# Designing a minibinder against an actinomycete Ig-like domain

An exposed protein surface poses a chemical problem: a binder must cover its greasy side chains while replacing the hydrogen bonds that nearby polar groups make with water. Here the surface, with its mix of aromatic rings, threonines and positive charges, belongs to an Ig-like domain-containing protein from Actinomycetes. Every structure and binding effect below is a computed estimate, and none has been measured.

Target sequence: MLNRAQFVRRTAATVAGVALAATGFGVAGALQANAAVTQPVAAPVAVKTITIKSDKATAKAWAKVSFSGKTTGIAKNTVVQVQRFENGKWVNFPATTKVTAKSTYSVWVQSGRVGVNKFRVLSAKTASAAVNVTITK

Starting minibinder, 90 residues: MTKEEILKIVKEILKKEKNPLFNPDGSLTEDGEQADNSIDQFKKKSKEEKEKIYELYYESIKEMLDEGLPSKTIAYLAFMYYENLKVLNQ

Computed backbone of the complex, before any changes:
Amino acid sequence: MLNRAQFVRRTAATVAGVALAATGFGVAGALQANAAVTQPVAAPVAVKTITIKSDKATAKAWAKVSFSGKTTGIAKNTVVQVQRFENGKWVNFPATTKVTAKSTYSVWVQSGRVGVNKFRVLSAKTASAAVNVTITK
Amino acid sequence: MTKEEILKIVKEILKKEKNPLFNPDGSLTEDGEQADNSIDQFKKKSKEEKEKIYELYYESIKEMLDEGLPSKTIAYLAFMYYENLKVLNQ
Repeated sequence: MLNRAQFVRRTAATVAGVALAATGFGVAGALQANAAVTQPVAAPVAVKTITIKSDKATAKAWAKVSFSGKTTGIAKNTVVQVQRFENGKWVNFPATTKVTAKSTYSVWVQSGRVGVNKFRVLSAKTASAAVNVTITK
Repeated sequence: MTKEEILKIVKEILKKEKNPLFNPDGSLTEDGEQADNSIDQFKKKSKEEKEKIYELYYESIKEMLDEGLPSKTIAYLAFMYYENLKVLNQ
């Protein structure tokens, strides 16, 4: 239980410090130089993609099923949200991770919902293809 | 089984089982990194979405207990259920 409070403080502490450091020195100088040009540098149109593969096509109820893949045009530390297709809609599953510095992700789920389950991941408003996982008793 | 009974069992599981989210040296496991991110995202959701996720954990844990799965197998979801409940009650 003490690990949980430590866990939460670690997450909360990173948000406040980053903003101040980003404005202090080299980043501020670069931003000022760009502002002085007055015309935005033509940024390439960012094509965002995210792939998905599952480590299992079939799993027993409550076994871990891992999804992994690669991203293009999505920054490191961007949230990757697992979604499951339910009743004609993609619903957020309570499993998330973040894009790595190598533009990859790995995330796993457990489900007891017997039958064919469709999963995908969403990151930076970009969805992967769907994968099927058949869950058995 | 009531939600109160399940919470009591969850607390006992968390005391009995090694926390699957941390290595012995206190660093996060890979499961712990995912849990950390998932709880951070849970905190940001609407109250309605939080309640739906909480109910999913409750039903999942109830099903695993009813099937007689060992506490070691339930531990990750027990941890997530307990932490999400604490967020809901804030």

The starting binder's helix 2 lies along target Thr96 to Lys98, Val107 and Trp108. Its helix 3 meets target Trp62 and Pro94, and its helix 4 reaches both tryptophans. All substitutions are in the binder, and each variant is made from, and compared with, the best design so far.

## 1. Gln34Tyr and Glu49Thr

With Gln34Tyr and Glu49Thr, the binder is predicted to bind much more weakly. In helix 2, Gln34 rests against target Val107 and Trp108, hydrogen-bonding to the tryptophan's backbone and side chain, while Glu49 in helix 3 only grazes target Asn92. The variant cannot be placed reliably. Losing the glutamine's amide is the likelier cause, though the pairing leaves this unproven.

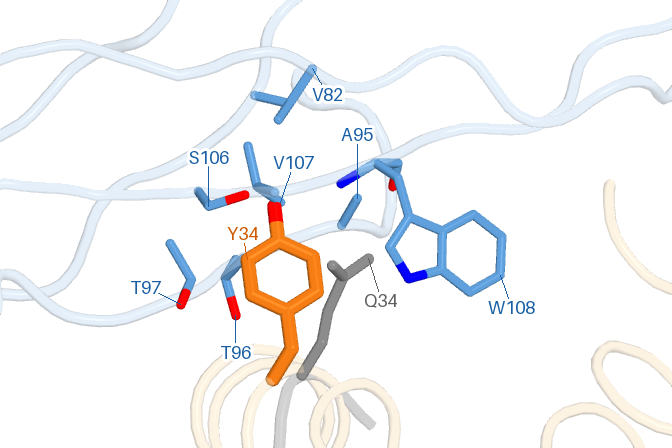
Gln34Tyr, laid onto the earlier design's pose near target Val107 and Trp108, with the old side chain gray, the new one orange and target residues blue. Only one of the repeated predictions is pictured each time, with dashes for its possible hydrogen bonds; the discussion ignores those that don't recur across predictions.

## 2. Ile39Ser and Glu63Asn

Ile39Ser with Glu63Asn is also predicted to bind far more weakly, again with no dependable placement. Ile39 in helix 2 has no stable target contact, whereas Glu63 in helix 3 lies against target Trp62. Serine might undermine the binder's own hydrophobic packing, or the shorter asparagine might cover the ring less well.

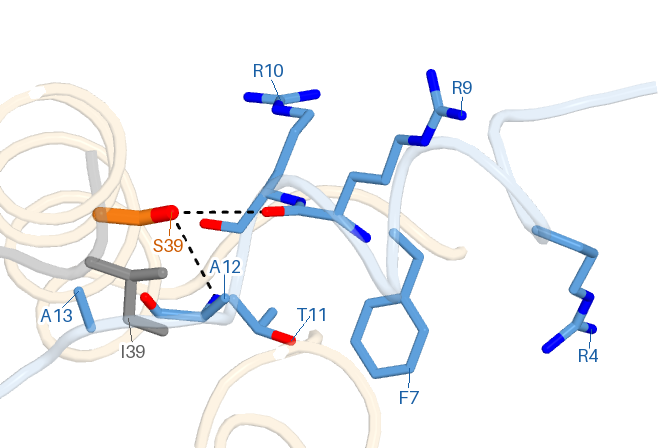
Ile39Ser with target Phe7, Arg10 and Thr11.

## 3. Phe79Leu and Lys86Gly

Weaker binding is predicted for Phe79Leu and Lys86Gly, both in helix 4. Leu79 gains a contact with target Phe7, but binder Asp36 loses its own as the binder moves. Position 86 skims target Arg4 either way. A smaller hydrophobic side chain and a flexible glycine may leave the helix less well supported.

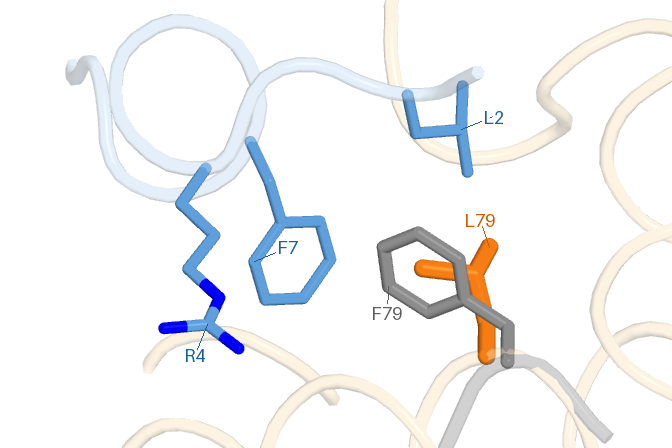
Phe79Leu with target Leu2, Arg4 and Phe7.

## 4. Ser38Met and Glu83Met

The pair Ser38Met and Glu83Met is predicted to bind much more weakly. Ser38 in helix 2 hydrogen-bonds to target Thr96 through both backbone and hydroxyl; methionine merely leans on Thr96 and neighbouring Ala95. Binder Gln41 also loses target Val79 and Thr96. New contacts, including Met83 in helix 4 against target Phe7, apparently cannot repay these losses.

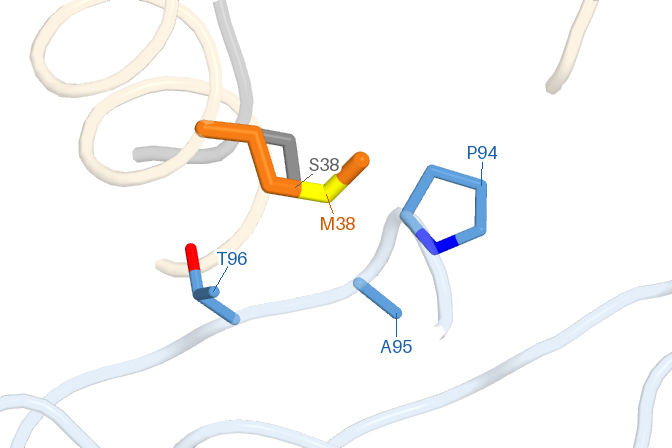
Ser38Met with target Pro94, Ala95 and Thr96.

## 5. Ser60Gly

Ser60Gly alone gives a binder predicted to bind more weakly. Ser60 in helix 3 sits against target Trp62, which glycine hardly reaches, and binder Asp36 slips off target Phe7. Even a small side chain seems useful here, both to cover the ring and because glycine tends to loosen helices.

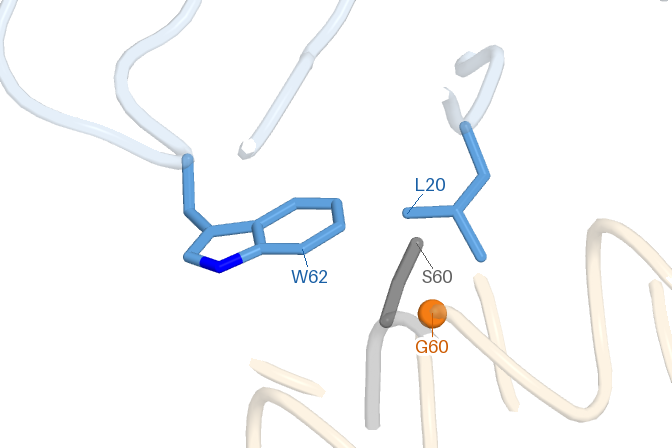
Ser60Gly with target Trp62 and Leu20.

## 6. Asn19Lys and Asp36Glu

Asn19Lys and Asp36Glu leave predicted binding about the same, so neither is kept. Loop position 19 stays off the target. In helix 2, Glu36 gives up the aspartate's contact with target Phe7 and hydrogen bond to target Thr11, suggesting that these interactions contribute little.

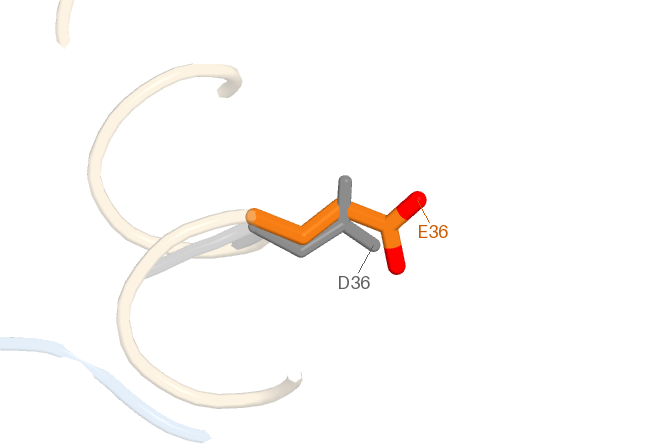
Asp36Glu, with the old binder laid onto the new pose and no target residue close enough to draw.

## 7. Glu63Leu and Glu67Arg

Combining Glu63Leu and Glu67Arg in helix 3 is predicted to weaken binding greatly. Leu63 still meets target Trp62, and Arg67 brushes that ring plus target Ala61 and Lys137. The binder even gains hydrogen bonds elsewhere, so the contacts do not explain the loss. Removing negative charges and adding a positive one may suit this lysine-rich target poorly.

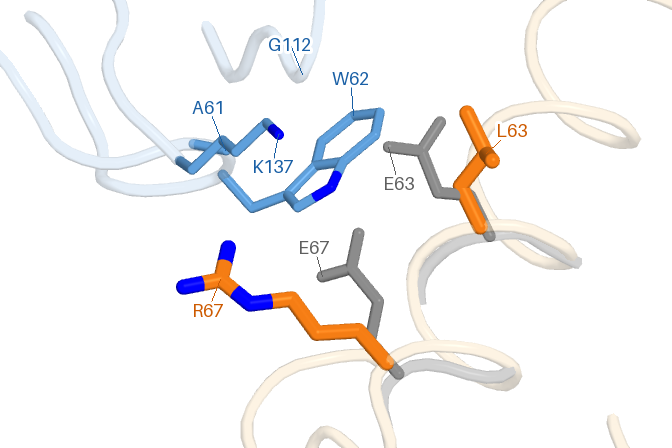
Glu63Leu and Glu67Arg with target Ala61, Trp62 and Lys137.

## 8. Ser38Thr and Leu56Phe

The variant carrying Ser38Thr and Leu56Phe is predicted to bind more tightly and becomes the best design so far. Threonine retains the serine's hydrogen bonds to target Thr96 while adding a methyl group. In helix 3, Phe56 extends the leucine's contact with target Pro94 to target Phe93, although binder Ile53 loses Pro94. Broader hydrophobic coverage with the hydrogen bonds intact is a plausible explanation, but neither substitution can claim the gain alone.

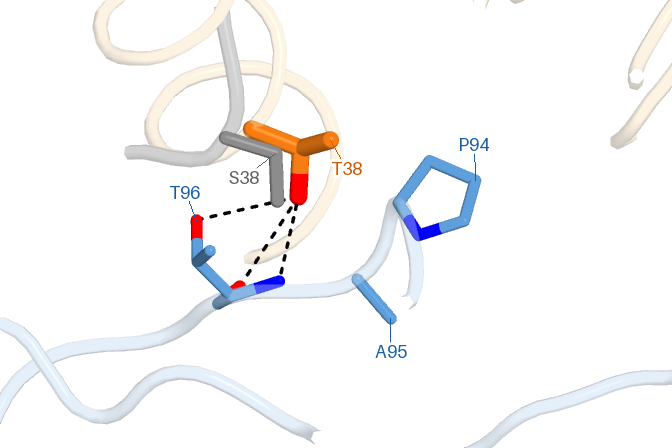
Ser38Thr with target Pro94, Ala95 and Thr96.

## 9. Tyr76His

Tyr76His is predicted to bind about as tightly and is not adopted. Either ring lies against target Trp108 from helix 4, so the tyrosine's greater size and hydroxyl appear unnecessary.

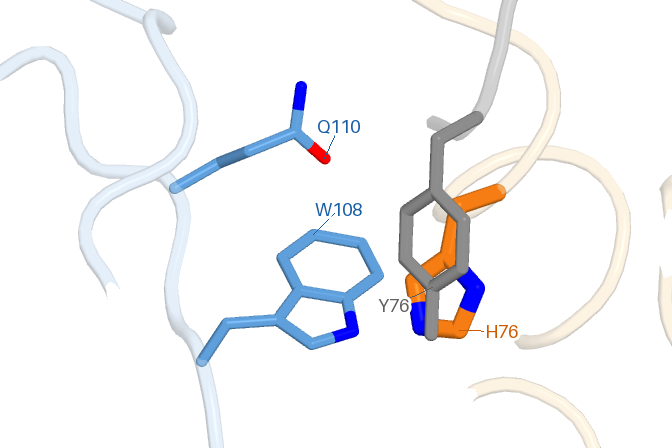
Tyr76His with target Trp108 and Gln110.

## 10. Asp31Glu and Glu63Tyr

Together, Asp31Glu and Glu63Tyr are predicted to bind more weakly. In helix 2, the longer Glu31 keeps the salt bridge to target Lys64 and still touches target Trp108, but loses its hydrogen bond to that tryptophan. Tyr63 stays against target Trp62, while binder Leu69 leaves it. Either disturbance could matter. Every replacement of Glu63 so far accompanies a predicted loss, though always alongside another substitution.

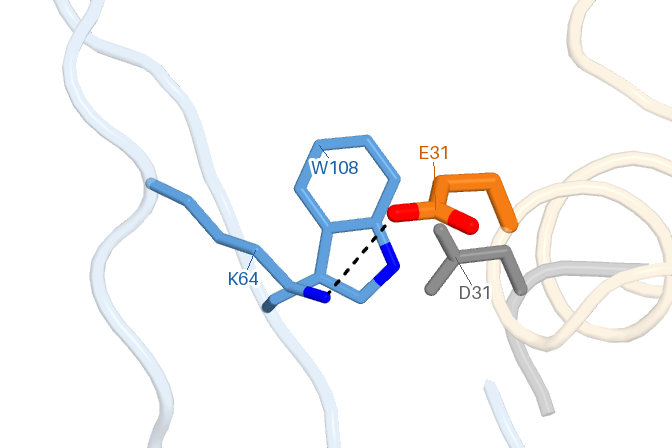
Asp31Glu with target Lys64 and Trp108.

## 11. Phe22Gln

Predicted binding is essentially unchanged by Phe22Gln, which is set aside. In the best design so far, this loop phenylalanine has no consistent target contact, and glutamine only glances off target Phe7. The ring seems dispensable.

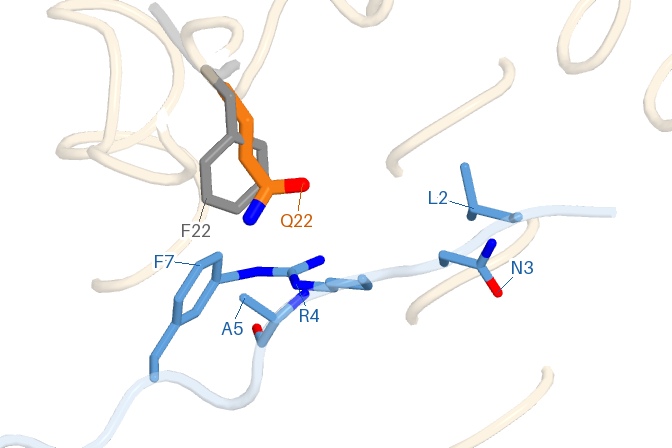
Phe22Gln with target Leu2 to Ala5 and Phe7.

## 12. Asp40Glu

Asp40Glu makes no clear difference to predicted binding and is not kept. Asp40 in helix 2 has no lasting partner here, whereas the longer glutamate forms a salt bridge with target Lys98. Binder Asn37 meanwhile trades its side-chain contacts with target Thr96 for a backbone hydrogen bond. Exposed salt bridges often gain little because water already solvates both charges well.

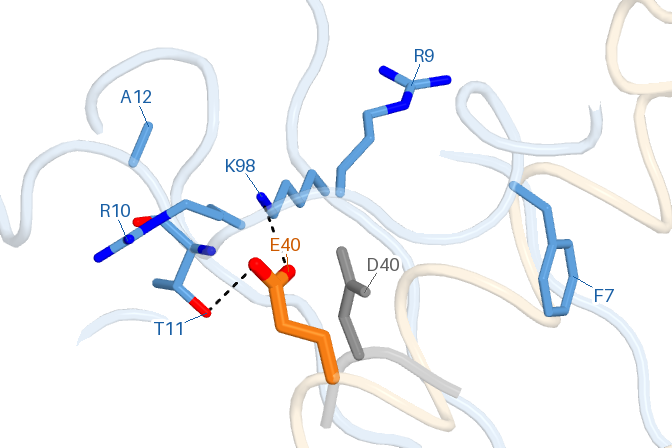
Asp40Glu with target Lys98, Arg10 and Thr11.

## 13. Lys45Leu and Glu83Gln

With Lys45Leu and Glu83Gln, predicted binding again holds level, and both are dropped. Leucine removes the loop lysine's faint contacts with target Gln81 and Asn92, and position 83 remains off the target. Binder Thr38 and Ile53 settle against target Pro94 without evident benefit.

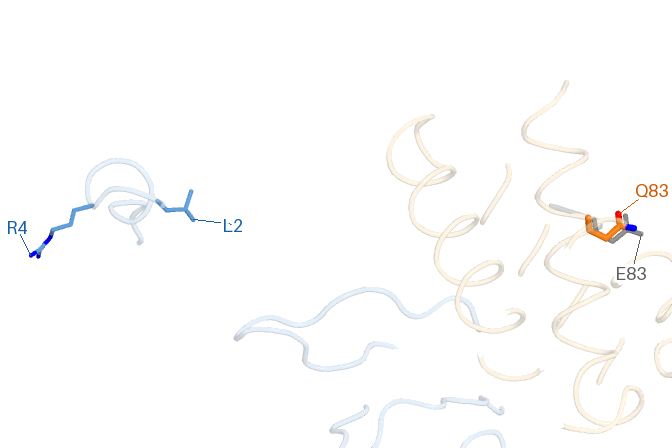
Glu83Gln with target Leu2 and Arg4.

## 14. Phe22Thr and Leu28Trp

Phe22Thr and Leu28Trp are predicted to bind about as well as the best design so far, which stands. Both loop positions go from no persistent contact to touching target Phe7, and Trp28 also reaches target Arg9. Binder Asp36 adds a salt bridge to target Arg4. Extra contact with the target's N-terminal segment seems to earn little, perhaps because that segment is mobile.

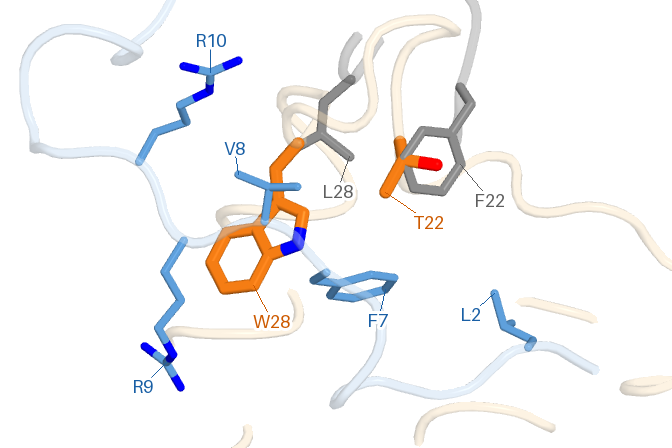
Phe22Thr and Leu28Trp with target Phe7, Arg9 and Arg10.

## 15. Phe56Met

Phe56Met is predicted to bind with similar strength, and phenylalanine stays. Methionine keeps the contact with target Pro94 but loses target Phe93, while binder Thr38 picks up Pro94. Aromatic contact with Phe93 therefore looks optional, a caution against crediting it with the gain in variant 8.

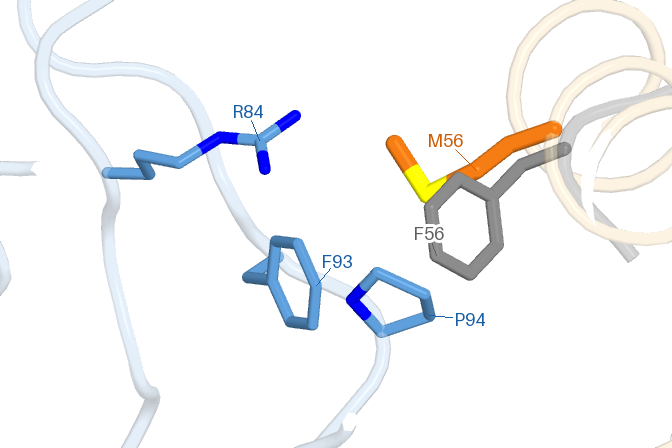
Phe56Met with target Arg84, Phe93 and Pro94.

## 16. Ser60Trp and Met64Phe

Ser60Trp and Met64Phe in helix 3 are predicted to bind far more weakly. Both positions still touch target Trp62, and Trp60 also spreads to target Phe93, Pro94 and Gln110. However, the binder moves and its Glu63 comes off Trp62. The added bulk probably crowds this patch, though either ring could be responsible.

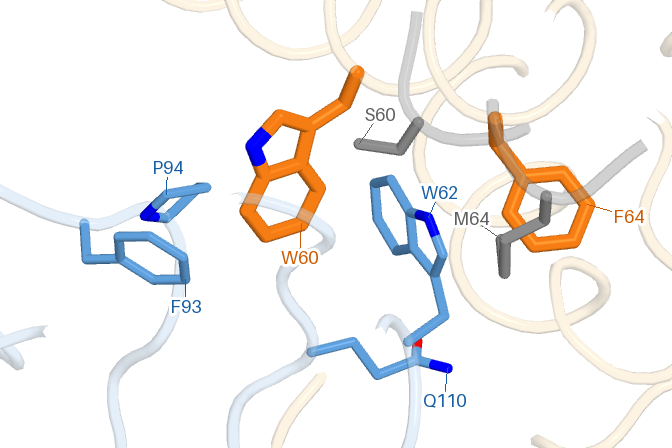
Ser60Trp and Met64Phe with target Trp62, Phe93, Pro94 and Gln110.

## 17. Gln41Leu

The single substitution Gln41Leu is predicted to bind much more weakly. Leucine touches target Val79 and Thr96 just as glutamine does, but binder Asn37, a turn away in helix 2, loses its hydrogen bond and close contact with Thr96. The unbranched, polar glutamine may help seat the helix against this strand in a way leucine cannot.

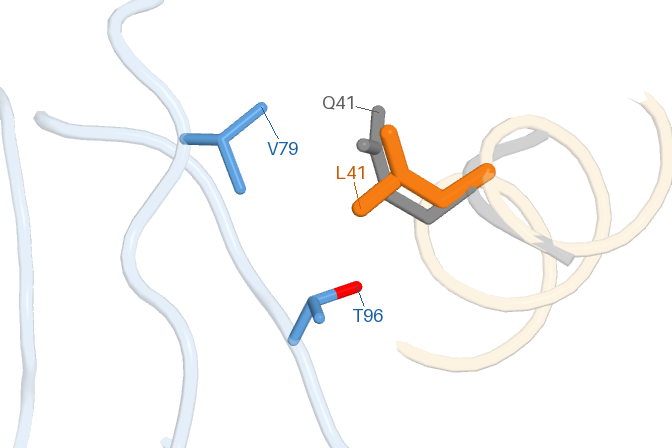
Gln41Leu with target Val79 and Thr96.

## 18. Tyr82Lys and Glu83Tyr

No appreciable change in binding is predicted for Tyr82Lys and Glu83Tyr, so neither is retained. In helix 4, position 82 stays clear of the target, while Tyr83 newly meets target Thr11. Once more, reaching the N-terminal segment brings no apparent reward.

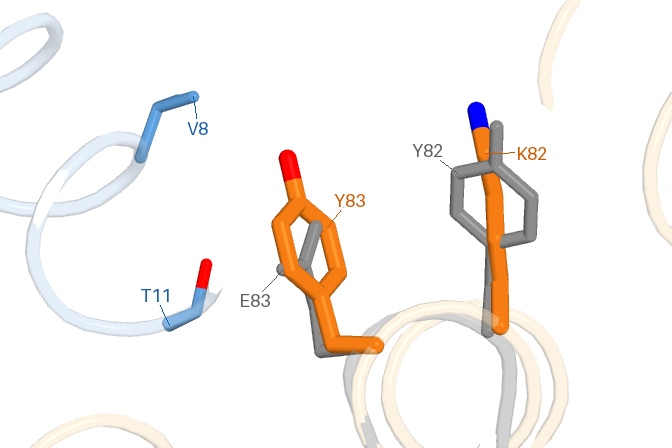
Tyr82Lys and Glu83Tyr, with the old binder laid onto the new pose, near target Val8 and Thr11.

## 19. Ile6Lys

Ile6Lys is predicted to bind more tightly and becomes the best design so far. Neither side chain at this helix 1 position makes stable contact with the target, although the binder's placement changes. The contacts do not explain the gain; an indirect effect on the binder's fold is one possibility.

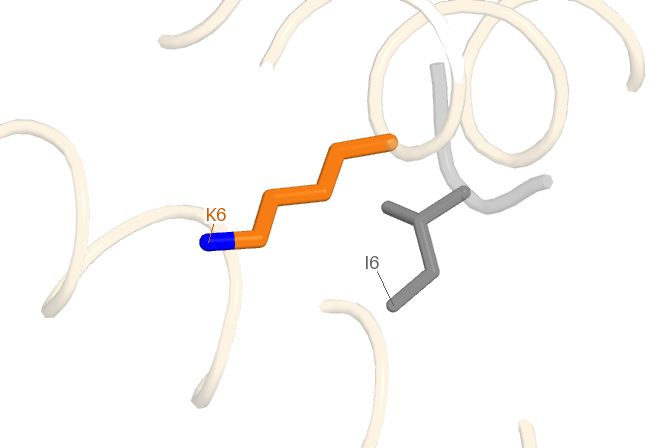
Ile6Lys, with the old binder laid onto the new pose and no target residue near enough to draw.

## The resulting design

The best design overall carries Ile6Lys, Ser38Thr and Leu56Phe. It is predicted to bind more tightly than the starting binder, and its interface is modelled with confidence.

Final sequence: MTKEEKLKIVKEILKKEKNPLFNPDGSLTEDGEQADNTIDQFKKKSKEEKEKIYEFYYESIKEMLDEGLPSKTIAYLAFMYYENLKVLNQ

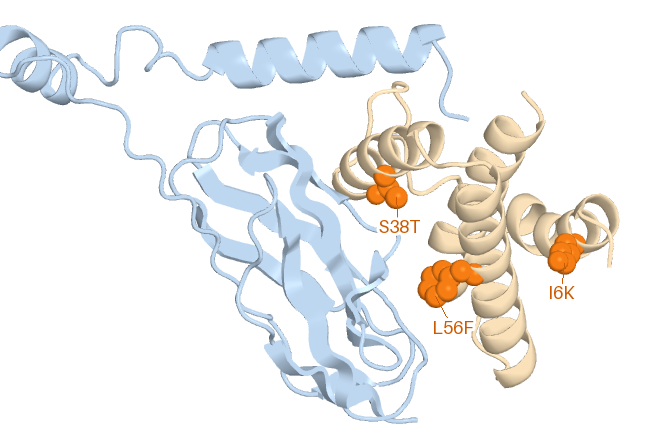
The whole final complex, with the target pale blue, the binder pale orange and side chains that differ from the start as orange spheres.

## What this target wants

The predictions favor a polar helix 2 against the target's strands. Binder Asp31 pairs with target Lys64 and hydrogen-bonds to target Trp108, which also engages the amide of binder Gln34. Around target Thr96, the preferred binder arrangement is Asn37, a small hydroxyl-bearing side chain at 38, and Gln41, whose importance a single substitution supports.

Around the target's rings, the predictions favor close coverage without crowding. Binder position 56 takes phenylalanine or methionine against target Pro94, beside binder Tyr57, and position 76 takes tyrosine or histidine against target Trp108. Target Trp62 is covered by binder Ser60, Glu63, Met64 and Leu69. Away from the interface, lysine is favored over isoleucine at binder position 6.

The clearest binder substitutions to avoid are leucine at 41 and glycine at 60. Paired substitutions also warn against bulk at 34, 38, 60 and 64, and against replacing Glu63. Extra contacts with the target's N-terminal segment, or a salt bridge to its Lys98, bring no predicted gain.